A valine on a helix, bordered by a loop with exposed backbone, marked the site on this target, a STAS/SEC14 domain-containing protein from Fulvivirgaceae. The binder was a 114-residue nanobody. All structures and outcomes were predictions, with no measured affinities behind them.

Target sequence: MQNYFENDFLFIRYDEKNHLLILEWKLAPASPEFKEGTNMLITAFEHFKTGKLVSDIRQLGAVHPDDQQWISNDWISRAVKAGFSCSAAVLPDDVFTHMSLEGMSSQSSDQLPAKTFDNMDDAIDWIKQF

Starting nanobody: QVQLVESGGGLVQAEGSLRLSCLVSGDVSSLNNMGWYRQAPGKQREFVARIVGDRYTDYADSVRGRFTISKDNSKKTLYLQMGSLQPEDTAVYYCRLLGGGDYWGQGTQVTVSS

Co-folded model of the target and the binder:
């Protein structure tokens, strides 16, 4: 496991064994910190030449609707060009609150492979198939 | 070891059509992120098309509407259907797989005569 980026709000790590990125949110960010962290993922996709992302979003909280739109309308296309291919998200136990998370990390049948989990091990096992 | 082998290139008249294939062999878990790139003489390699997952496709502006990327997971094959070909489409076309590593084929020549 190689540390790539860390600030007050998140870690980004590279799992060499599984050739995937792990993003962990440590605190719920405000909009600028959310955008900074998610933009750093794009740099990580290019650097490590992997498109597999496991996100621990148990501490992320609700994402502002404007930021959800920014992910859909701007970030996704830039991330795909950098290599982003599939994602697994680890959610809090009491959260399949579909409203705040579906707009950002939910799987679309017309889009990239994506799935949600309640633990890191299952998320990693699932994403290894890609 | 993963190998990508392109085929289907050749000489074709302007306005013609050509279908490229890229066969993936070796120990690969999926074809989740694949693409086509091309390099014309004296130019840098440029993006042509990509397919991510089964249905997310993206095209360079210069080929949008004329080229169609697709794949067959069971045959481990990526395709590029090229229509309305023009002399400026002349290039060596490369297949790319991004997964487990960053893999490239050796290329297939496409020549479009006017």
């Amino acid at each position: 496991m190689q540390n790539y980026f860390e600030n007050d709000f998140l870690f980004i790590r590279y799992d060499e064994k599984n050739h995937l990125l792990i993003l962990e949110w440590k605190l719920a960010p405000a909009s600028p910190e959310f955008k900074e962290g998610t933009n750093m993922l794009i740099t990580a996709f290019e650097h490590f030449k992997t498109g597999k992302l496991v996100s621990d979003i148990r501490q992320l909280g609700a994402v502002h609707p404007d930021d959800q739109q920014w992910i859909s309308n701007d970030w996704i296309s830039r991330a795909v060009k950098a290599g982003f291919s599939c994602s697994a998200a680890v959610l809090p136990d009491d959260v399949f609150t579909h409203m705040s998370l579906e707009g950002m990390s939910s799987q679309s049948s017309d889009q990239l492979p994506a799935k949600t989990f309640d633990n890191m091990d299952d998320a990693i096992d699932w994403i290894k198939q890609f | 070891q993963v190998q990508l082998v392109e085929s289907g290139g050749g000489l074709v008249q302007a306005e013609g059509s050509l279908r490229l294939s890229c066969l993936v062999s070796g120990d690969v878990s999926s074809l989740n992120n694949m693409g086509w790139y091309r390099q014309a003489p004296g130019k840098q390699r440029e993006f042509v098309a990509r397919i991510v997952g089964d249905r997310y496709t993206d095209y360079a502006d210069s080929v949008r509407g004329r080229f169609t990327i697709s794949k067959d997971n069971s045959k481990k094959t990526l395709y590029l259907q090229m229509g309305s070909l023009q002399p400026e489409d002349t290039a060596v076309y490369y297949c790319r797989l991004l997964g487990g590593g960053d893999y490239w084929g050796q290329g297939t020549q496409v020549t479009v005569s006017s």

Numbering ran sequentially along each chain, without an antibody scheme. Initially, the binder's CDR2 covered that valine, target V80, while CDR1 reached the terminal F130 and CDR3 lay against K49. Each mutant was compared with its parent, the best design so far.

## Y56K

The Y56K mutant probably bound far more weakly than the parent. In CDR2, Y56 had rested on target V80 and L112, whereas lysine gave no reliable pose. A flexible, charged side chain presumably suited this hydrophobic patch poorly.

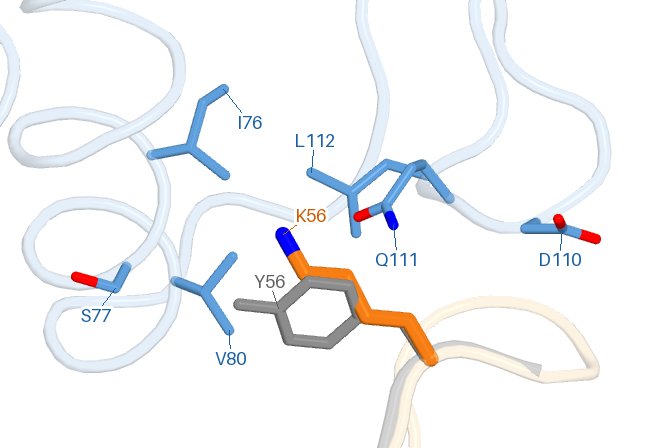
Y56K on the parent's pose, with the old side chain gray, the new one orange, and nearby target residues, including V80 and L112, blue. Dashes in these pictures mark polar contacts in a single prediction; some don't hold up in repeat predictions, and the text doesn't count them.

## R55Y

R55Y brought a predicted loss of affinity. The CDR2 arginine had lain against target S109, but tyrosine only grazed Q111, and binder N33 lost its hydrogen bond to target S85. A rigid ring may have lacked arginine's reach.

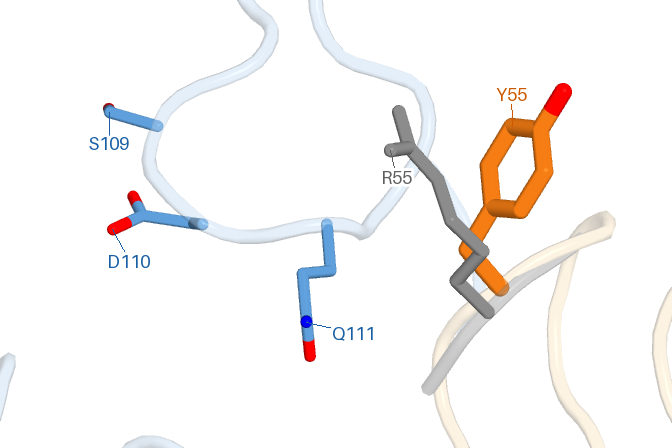
R55Y beside target S109, D110 and Q111.

## D102F

The computed effect of D102F on binding was a large reduction. In CDR3, D102 had leaned on target K49; with phenylalanine, the binder could not be placed confidently. Removing a polar group beside the lysine was a plausible cause.

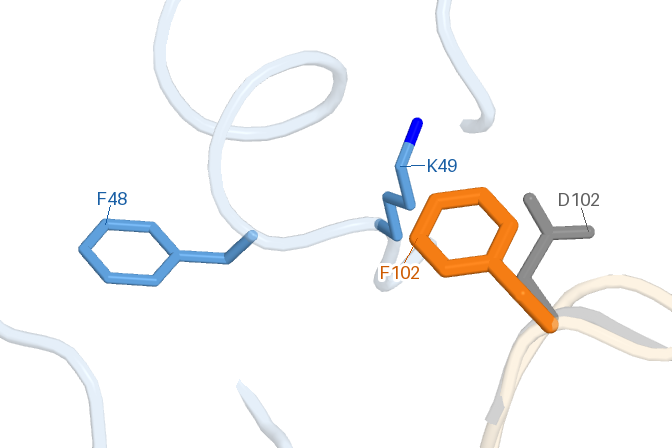
D102F on the parent's pose, near target F48 and K49.

## G100D

The G100D mutant was predicted to be a stronger binder. The CDR3 glycine had scarcely reached target H19 and K52, whereas aspartate formed a salt bridge with K52. That charge pairing apparently outweighed losing the hydrogen bond from binder N33 to target S85. This mutant became the parent.

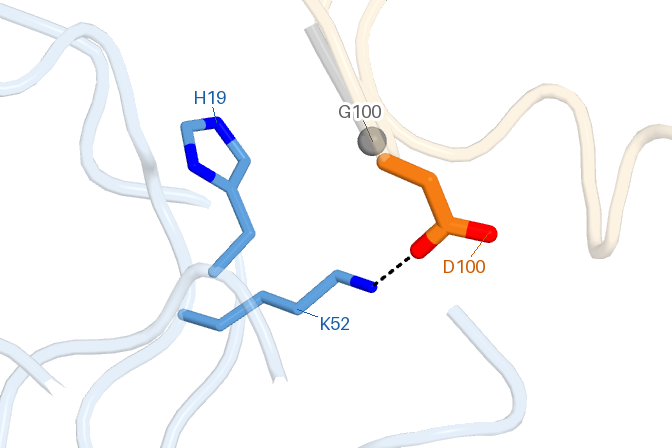
G100D with target H19 and K52.

## D102H

With D102H, predicted binding improved. Histidine kept the contact with target K49 and hydrogen-bonded to the backbone of A82. The pose shifted: binder N33 gained hydrogen bonds to the target backbone at V80 and F84, binder N32 lost its bond to S85, and binder R96 no longer sat near the like-charged K49. Both the new bonds and reduced repulsion may have helped. The parent now carried G100D/D102H.

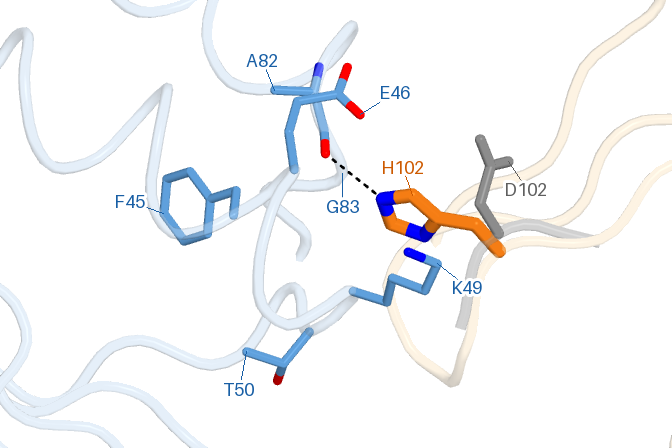
D102H in the new pose, near target K49, A82 and G83.

## L98R

L98R led to a large drop in predicted affinity. In CDR3, leucine had sat against target G83, while arginine merely brushed it and K49, T50 and A82. Binder N33 also lost its bonds to the V80 and G83 backbone, although CDR1 regained some other contacts. A long, positive side chain probably fitted poorly near K49.

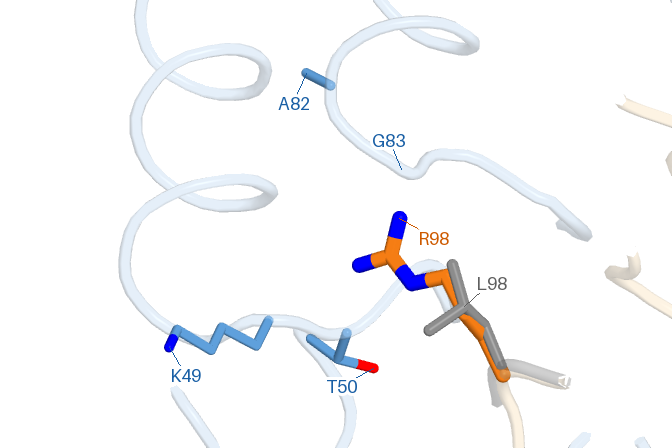
L98R in the new pose, with target K49, T50, A82 and G83.

## S29Q

The effect of S29Q on modelled binding was roughly neutral. In CDR1, glutamine preserved serine's hydrogen bond to the target F130 backbone, lay against that residue, and added bonds to K52 and the K128 backbone. The extra contacts brought no evident benefit, and the parent kept serine.

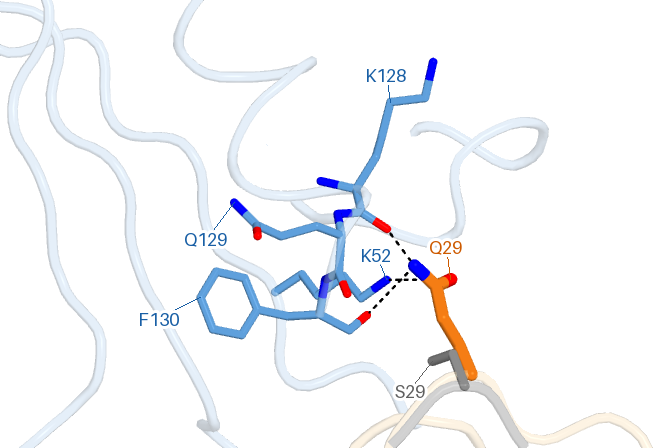
S29Q among target K52, K128, Q129 and F130.

## G53Y

The G53Y mutant was a far weaker binder in the prediction. This CDR2 glycine had only skimmed target P113, and tyrosine left no dependable pose. The ring may have lacked room, or the loop may have needed glycine's flexibility.

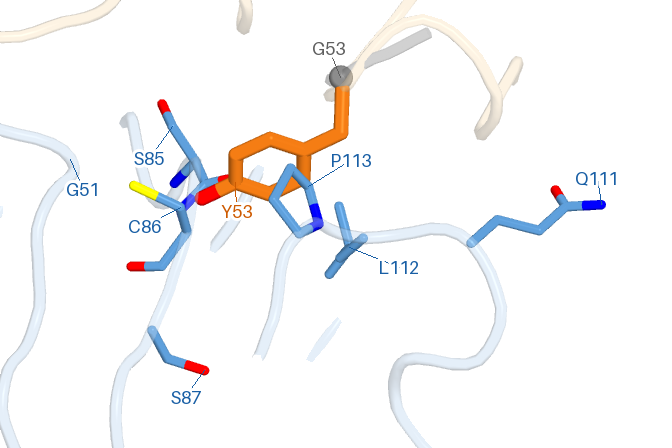
G53Y on the parent's pose, near target S85, L112 and P113.

## S30N

For S30N, predicted binding deteriorated. The CDR1 serine had hardly met target F130, whereas asparagine rested against it and hydrogen-bonded to its backbone. These added contacts did not explain the loss.

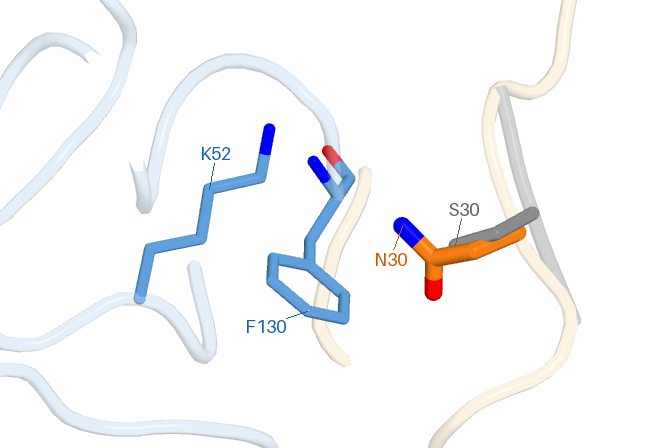
S30N beside target K52 and F130.

## R55T

R55T produced a steep fall in computed affinity. In this parent, arginine lay along target Q111. Threonine held no steady contact, and neighbouring binder Y56 lost its packing against target L112. Together with R55Y, this suggested that the position favored a long, flexible side chain.

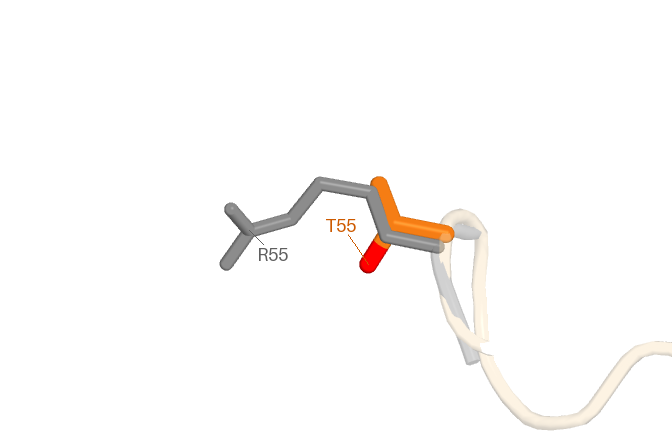
R55T in the new pose, with no target residue close enough to draw.

## R50W

The modelled effect of R50W was a large reduction in binding. In CDR2, arginine had contacted the target helix at V80 and K81; tryptophan yielded no trustworthy pose. Its broad, rigid ring was perhaps too bulky there.

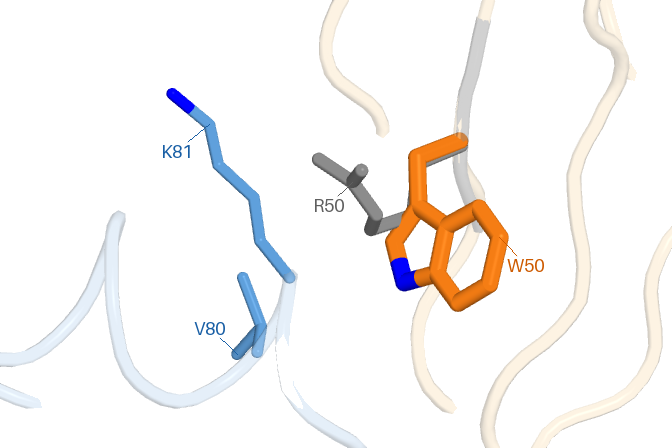
R50W on the parent's pose, with target V80 and K81.

## H102V

The H102V mutant was predicted to bind much more weakly. Histidine had touched target K49 and bonded to the A82 backbone, but valine left the pose unresolved. Like phenylalanine earlier, valine offered no side-chain hydrogen bonding, suggesting that this position needed polarity.

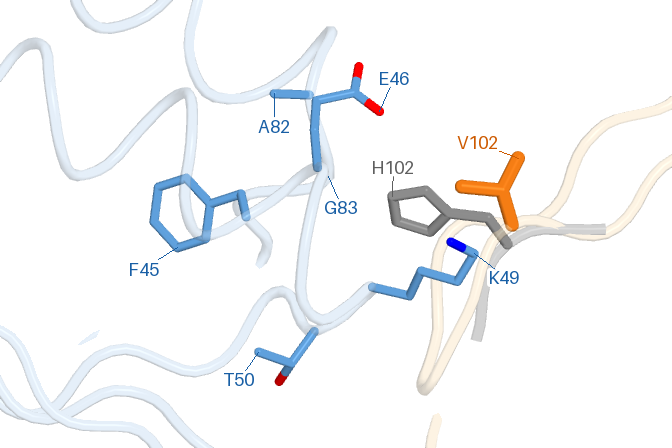
H102V on the parent's pose, near target F45, K49 and A82.

## Y56H

With Y56H, computed binding declined sharply. Tyrosine had spanned target I76, V80, Q111 and L112, while histidine reached only the last two. Binder N33, R50 and R55 also lost packing, although H102 gained a bond to the target F45 backbone. As with Y56K, the likely fault was poorer coverage of the hydrophobic patch.

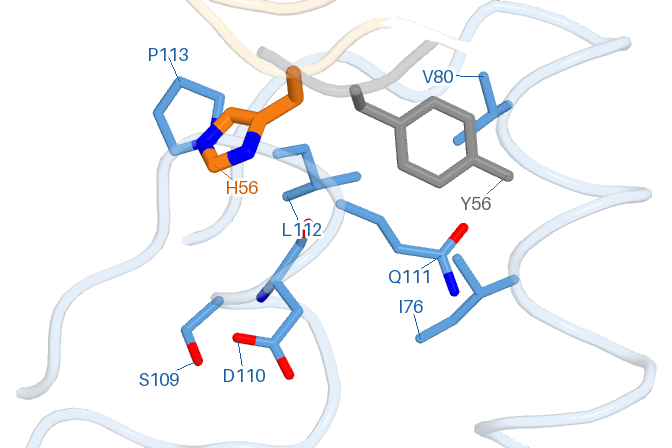
Y56H with target I76, V80, Q111 and L112.

## R50I

R50I gave a gain in predicted affinity. Isoleucine kept arginine's contacts with target V80 and K81. In addition, binder framework residue F47 settled against K81, and binder D58 hydrogen-bonded to target S77. Unlike tryptophan, a compact hydrophobic residue may have let the helix approach while removing positive charge near K81. The mutation was carried forward.

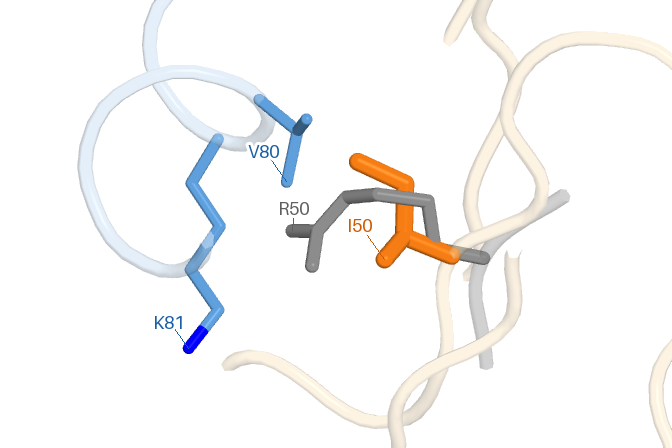
R50I beside target V80 and K81.

## N33D

The expected effect of N33D on binding was a severe reduction. The CDR1 asparagine had hydrogen-bonded to the target backbone at V80, G83 and F84; with aspartate, no convincing pose emerged. Although similar in shape, aspartate lacked the amide donor and probably set a negative charge against backbone carbonyls.

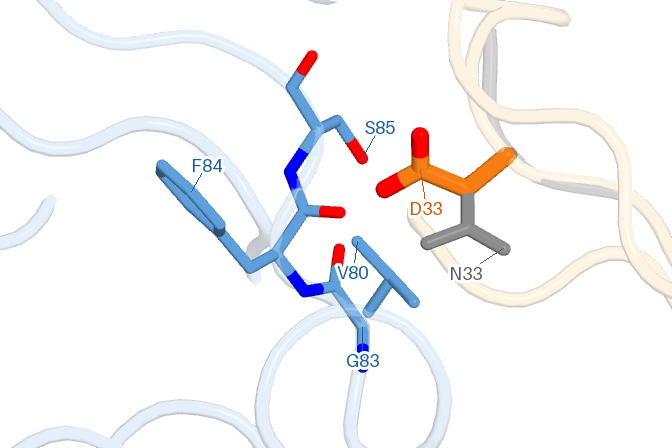
N33D on the parent's pose, with target V80, G83, F84 and S85.

## The resulting design

The best design was R50I/G100D/D102H, with a confidently modelled interface and far better predicted binding than the start.

Final nanobody: QVQLVESGGGLVQAEGSLRLSCLVSGDVSSLNNMGWYRQAPGKQREFVAIIVGDRYTDYADSVRGRFTISKDNSKKTLYLQMGSLQPEDTAVYYCRLLGDGHYWGQGTQVTVSS

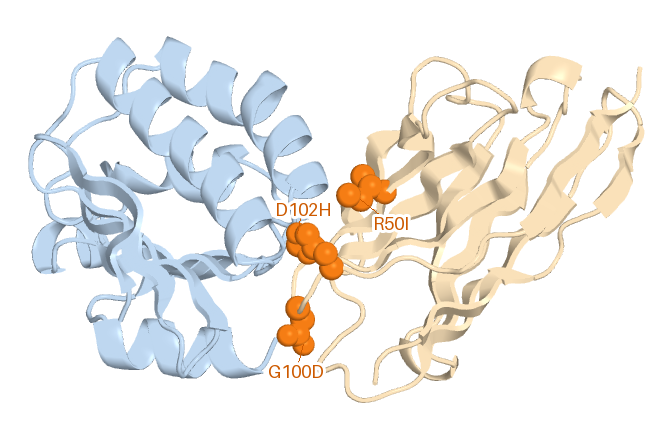
The final complex, with the target pale blue, the binder pale orange and the mutated side chains as orange spheres.

The predictions favored a binder whose CDR2 covered the surface around target V80 and L112, with a large aromatic at 56, a compact hydrophobic residue at 50, a long arginine at 55 and glycine at 53. Along the target backbone from V80 to F84, they favored an amide at binder position 33, leucine at 98 and a hydrogen-bonding histidine at 102. Aspartate was preferred to glycine at 100, although its salt bridge was not among the final contacts.

They disfavored bulky rings at binder positions 50 and 53, negative charge at 33, positive charge at 56 and 98, and nonpolar side chains at 102. Extra contacts around target F130 brought no predicted gain.